# Changing a nanobody against dynein axonemal light chain 4

The target is pig dynein axonemal light chain 4: MGETEGKKDEADYKRLQTFPLVRHSDMPEEMRVETMELCVTACEKFSNNNESAAKMIKETMDKKFGSSWHVVIGEGFGFEITHEVKNLLYLYFGGTLAVCVWKCS

The starting nanobody, numbered sequentially: EVQLLESGGGEVQPGGSLRLSCAASGSPVSSNTMSWYRQAPGKQREWVSTITIGGDIFYAESVKGRFTISRDNAKNTLYLQMSSLRAEDTAVYYCARLVLDYDEGGSGFYYWGQGTLVTVKP

In silico complex, binder last:
Amino acid sequence: MGETEGKKDEADYKRLQTFPLVRHSDMPEEMRVETMELCVTACEKFSNNNESAAKMIKETMDKKFGSSWHVVIGEGFGFEITHEVKNLLYLYFGGTLAVCVWKCS
Amino acid sequence: EVQLLESGGGEVQPGGSLRLSCAASGSPVSSNTMSWYRQAPGKQREWVSTITIGGDIFYAESVKGRFTISRDNAKNTLYLQMSSLRAEDTAVYYCARLVLDYDEGGSGFYYWGQGTLVTVKP
């Protein structure tokens, strides 16, 4: 048995180091892709300011998918929320930064 | 299978213009979020601009109004038109394709090109 597991681990390592890892989402595929693109872009644009990143995400989601969206970004905390069905995306960015986006009127 | 080949870098005077190209192979440039990044010597890689699958466009504040991202689907090429160039724009510029895994527990990652050097002379 060769050490093919190392190649898989290398790909996973690249993903975890630089890009999002979806923890959980019930969004339809097209919506999920758009929301992930927005989260990545916001976190890149506001890499030193989670509040600004969260504001960008919320405002864009409100415009694209209707209000009201909510966003938390951070690490080292717990949270519990209620969301409308098919309107949740929870991902890690950069390995440790949690980004959770949900709709709840 | 996915390759990104940047070109168009070079030396330019302050205030000058350059157009960077990123020729893609494999999947169409319209099938993924595409981005430009740059890395100056001794600095961390910096995000520059993104065009999403749906065509939404975003810029870093430092380049907004001076740089324009675009794509040509027929040529399968991503572009960065740079104008009003400044010394601080000197960097190796990288094209990146964001590949997203749509299944629960999936992830996204960028495929990177080799980079093209832009030098803005003092």

All structures and outcomes here are computed predictions, and none has been checked by experiment.

## I53R

In the binder's CDR2 loop, I53 rests against target E37 and hydrogen-bonds to it through the backbone. What does arginine do here?

Result: The candidate ranks about the same, so the start remains the working design. R53 forms a salt bridge with target E30 and touches V33 and E37, but contacts lost elsewhere may cancel the benefit.

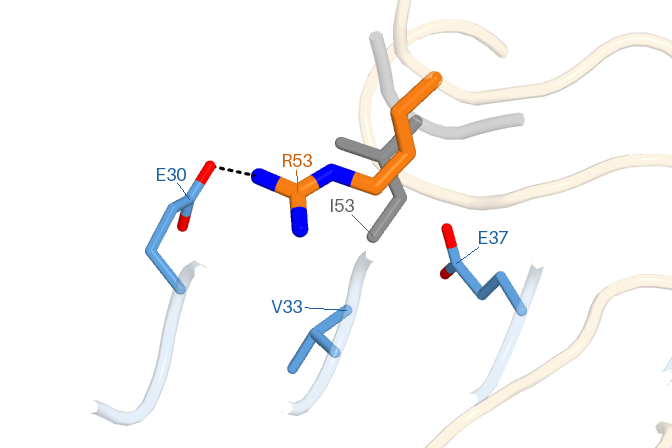
I53R beside target E30, V33 and E37, with the old side chain gray, the new one orange and target residues blue. Throughout, dashed lines are the polar contacts of just the one model drawn; only those that persist from model to model count as bonds in the text.

## Y102Q, S107Y and F109I

In CDR3, Y102 contacts target R32 and V33, S107 touches L21, and F109 lies against F19. How does replacing all three fare?

Result: A weaker binder is expected, and the changes are dropped. Y107 and I109 find partners between target L16 and P20, but Q102 has no stable contact. The binder's framework also lets go of target E44, which may contribute.

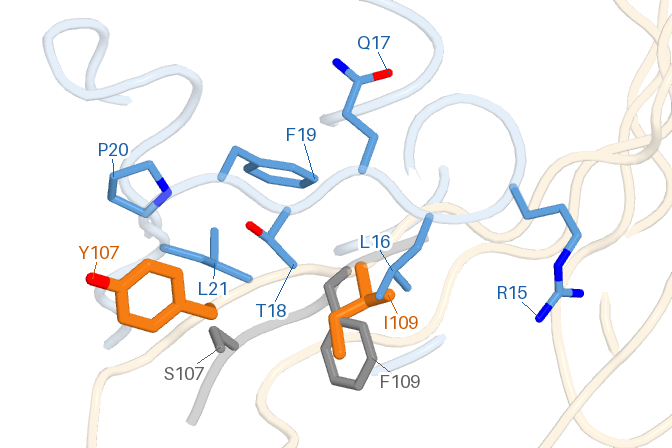
F109I and S107Y along target residues R15 to L21.

## Y102W and F109W

Can tryptophan do more than binder Y102 at target R32 and V33, and F109 at target F19?

Result: The ranking hardly moves, and the working design stays. W102 meets target V22, S25 and R32, and W109 keeps F19, but binder E104 loses target H24, suggesting an even trade.

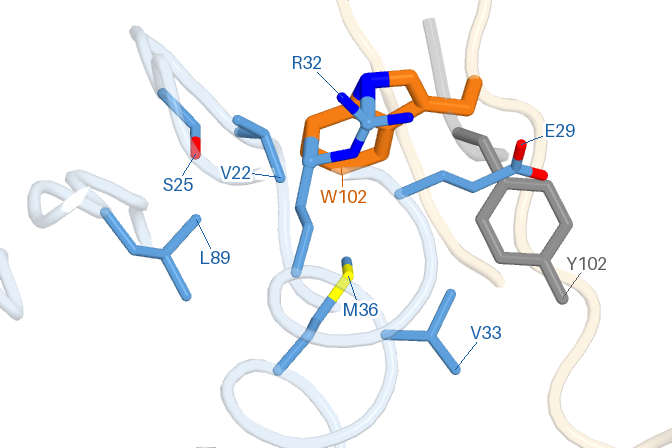
Y102W among target V22, S25, R32 and V33.

## L98V

Binder L98, in CDR3, leans on V40 in a target helix. What if it is shortened?

Result: The candidate ranks about level and is set aside. V98 only grazes target E44, while new framework contacts in the shifted pose may compensate.

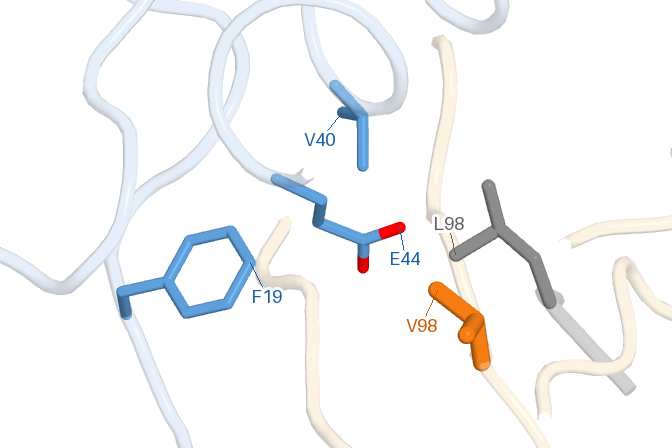
L98V near target F19, V40 and E44.

## T33A and I53R

Binder T33, in CDR1, and I53 both touch and hydrogen-bond to target E37. What happens when alanine accompanies the arginine?

Result: This is expected to be a far stronger binder, and it becomes the working design. A33 still touches target E37 without the hydrogen bond, while R53 lies against V33 and E37. Since I53R alone made little difference, T33A appears to matter, by itself or together with arginine. A smaller side chain may let the loops settle better against the helix.

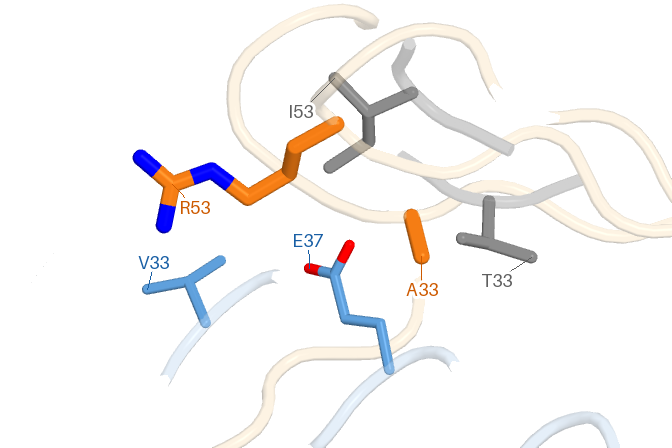
T33A and I53R beside target V33 and E37.

## Y102E, S107N and Y110K

Binder Y102 now contacts target R32, V33, M36 and E37, S107 skims the F19–L21 stretch, and Y110 hydrogen-bonds to E44. Do more polar residues suit CDR3?

Result: Predicted binding is about unchanged, so nothing is kept. N107 touches target L21, while E102 and K110 form salt bridges with R32 and E44. Repulsion between E102 and target E29 may offset these.

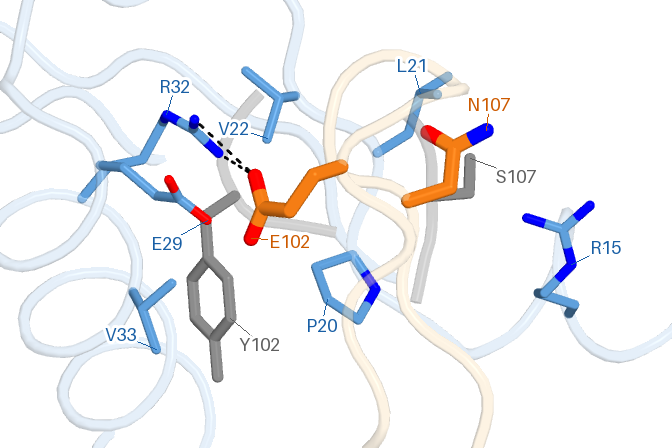
Y102E and S107N near target L21, E29 and R32, with the old binder overlaid on the new pose.

## T52Y, S107N and Y110K

Binder T52, in CDR2, sits against target E37. What if tyrosine goes there, alongside the same changes at 107 and 110?

Result: The candidate ranks far lower and is discarded, with no reliable pose to inspect. The other two changes were tolerated alongside Y102E, so suspicion falls on tyrosine, perhaps too bulky beside the helix.

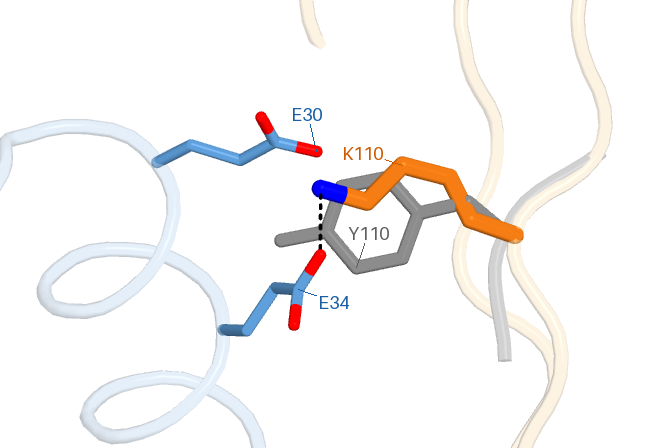
Y110K with target E30 and E34, the old binder overlaid on the new pose.

## Y102W and D103F

Binder Y102 lies along the target helix, and neighboring D103 forms a salt bridge with target R32. How does extra aromatic surface compare?

Result: It ranks much the same and is not carried forward. W102 contacts target V22, R32 and M36, possibly making up for the lost salt bridge, while F103 scarcely reaches V22.

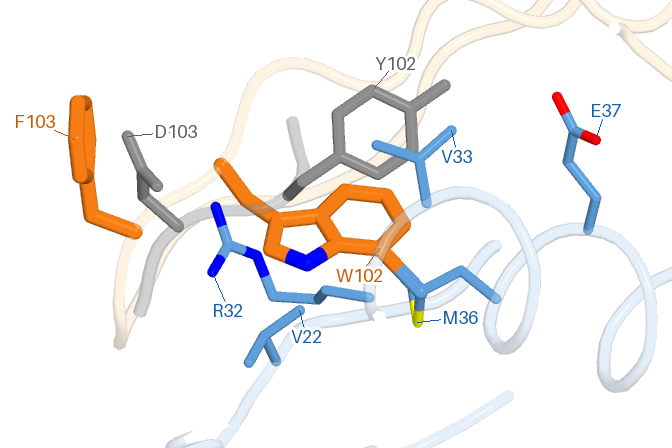
Y102W and D103F near target V22, R32 and M36.

## Y102I, G106D and Y110Q

Binder Y102 and Y110 hydrogen-bond to target E37 and E44 respectively, while G106 brushes P20, L21 and V22. What follows from changing all three?

Result: The candidate ranks higher and takes over as the working design. I102 rests on target E29 and V33, and Q110 makes only faint contact with T18. D106 pairs backbones with target V22, touches M36 and forms a salt bridge with R32. That anchoring may help, but no single change can be credited.

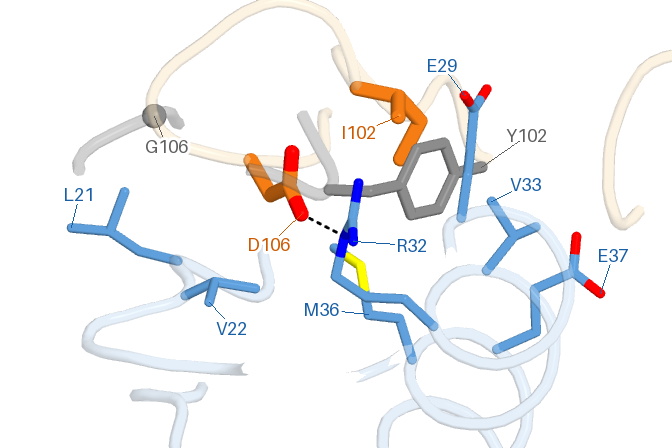
Y102I and G106D among target V22, E29, R32, V33 and M36.

## S107N

Binder S107 touches L21 on a target strand. Does asparagine alone make a difference?

Result: The ranking holds about steady, and serine stays. N107 additionally reaches target R15, but binder D106 loses its backbone bond to V22, plausibly balancing the gain.

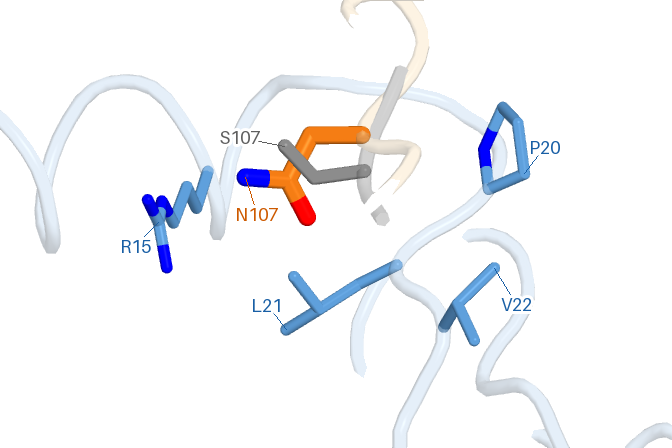
S107N beside target R15, P20, L21 and V22.

## A33F and D106S

Binder A33 touches target E37, and D106 engages V22, R32 and M36. What if the first grows and the second loses its charge?

Result: This candidate is expected to be a weaker binder and is dropped. F33 reaches target V40, but binder L98 loses V40, L100 loses M36, and S106 hardly meets V22. The ring may displace its neighbors, though the two changes cannot be separated.

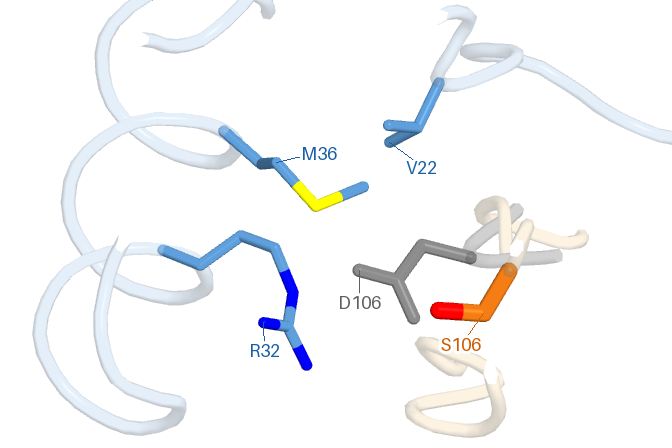
D106S near target V22, R32 and M36.

## D106L

Binder D106 pairs its charge with target R32 and its backbone with V22. How does a hydrophobic leucine compare?

Result: It ranks slightly higher and joins the working design. L106 only brushes target P20 to V22, while binder I102 gains a backbone hydrogen bond to R32 and E104 bonds to H24. The salt bridge appears dispensable, and the small gain may come from the loop resettling.

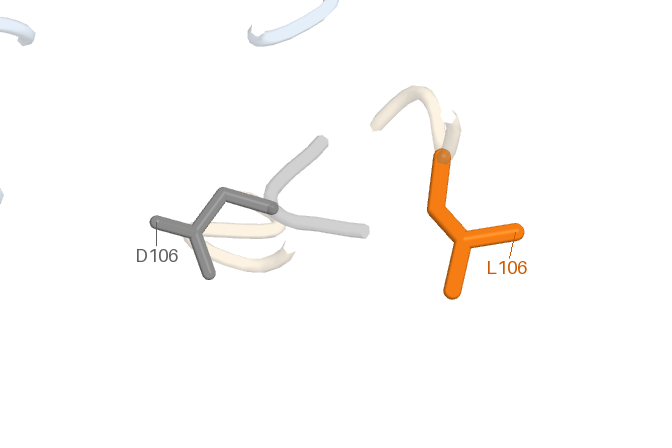
D106L, with the old binder overlaid on the new pose.

## T52H and L98E

Binder T52 contacts target E37, while L98 lies against F19 and V40. What do histidine and glutamate bring?

Result: A far weaker binder is expected, and neither change is kept. No dependable pose emerges. Crowding at 52 or a charge facing hydrophobic target residues could be responsible.

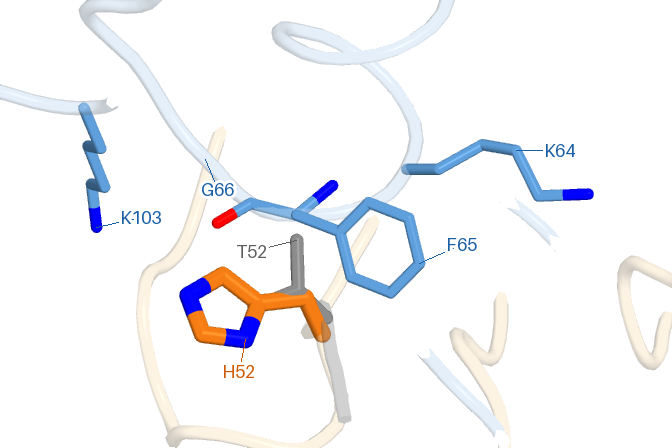
T52H with target K64, F65, G66 and K103, the old binder overlaid on the new pose.

## T52R, R53W and E104F

Binder T52 touches target E37, R53 forms a salt bridge with E30, and E104 hydrogen-bonds to H24 and the S25 backbone. How do bulkier residues fare?

Result: The candidate ranks far lower, leaving the working design in place. Its pose is too uncertain for contacts to explain why, although an enlarged residue 52 is again a suspect.

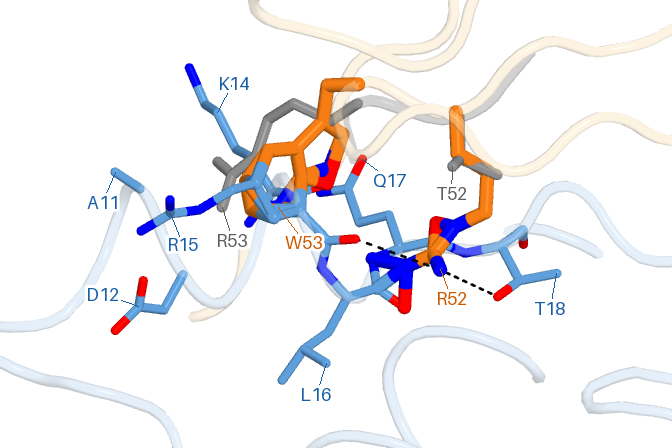
T52R and R53W with target residues including K14, R15 and L16, the old binder overlaid on the new pose.

## I57T

Binder I57, in CDR2, has no lasting contact with the target. Does a change to threonine matter?

Result: It ranks lower, so isoleucine stays. T57 makes no stable contact either, but the pose moves, separating binder W47 from target T41 and binder T52 from E37. Isoleucine may help hold the loop's shape.

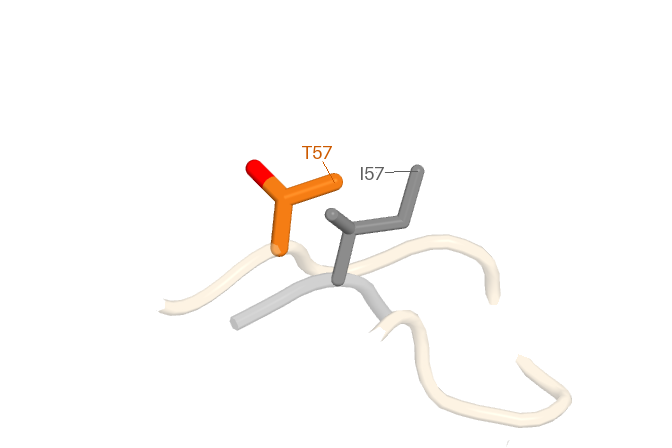
Close-up of I57T on the binder.

## The design with T33A, I53R, Y102I, G106L and Y110Q

The best design overall is the D106L candidate, expected to be a far stronger binder than the start, with a confidently modelled interface.

Its sequence: EVQLLESGGGEVQPGGSLRLSCAASGSPVSSNAMSWYRQAPGKQREWVSTITRGGDIFYAESVKGRFTISRDNAKNTLYLQMSSLRAEDTAVYYCARLVLDIDEGLSGFQYWGQGTLVTVKP

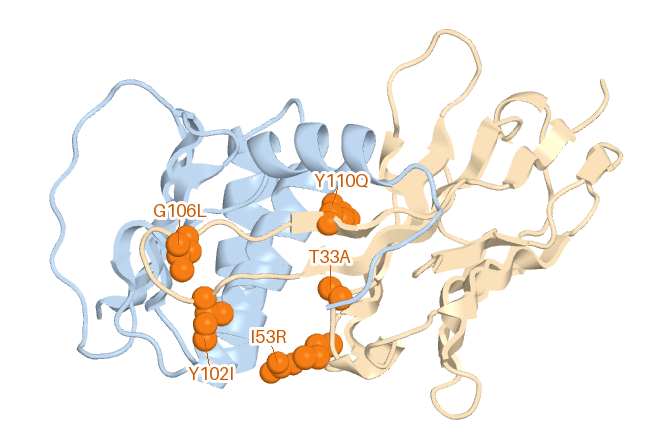
The final complex, with the target pale blue, the binder pale orange and side chains that differ from the start as orange spheres.

## What this target wants from a binder

The predictions favor small residues beside target E37: alanine at binder position 33 and threonine at 52, with R53 reaching toward target E30. Nearby, binder Y37, W47 and F58 supply aromatic surface against target T41, E44, K45 and M56, and the binder's acidic D56 and E61 pair with target K64 and K45. Those five positions were never varied, so only their modelled contacts speak for them.

In CDR3, the favored design lays hydrophobic L98, L100 and I102 against target F19 and the helix from E29 to V40. Binder E104 hydrogen-bonds to target H24 and S25, and G105 pairs backbones with V22. Positions 102, 106 and 110 accept varied chemistry, and an added salt bridge does not reliably raise the ranking.

Above all, the predictions argue against bulk at binder position 52, and more tentatively against a ring at 33 or a charge at 98, although each was tried only alongside other changes. They also favor keeping binder I57, even though it makes no steady contact of its own.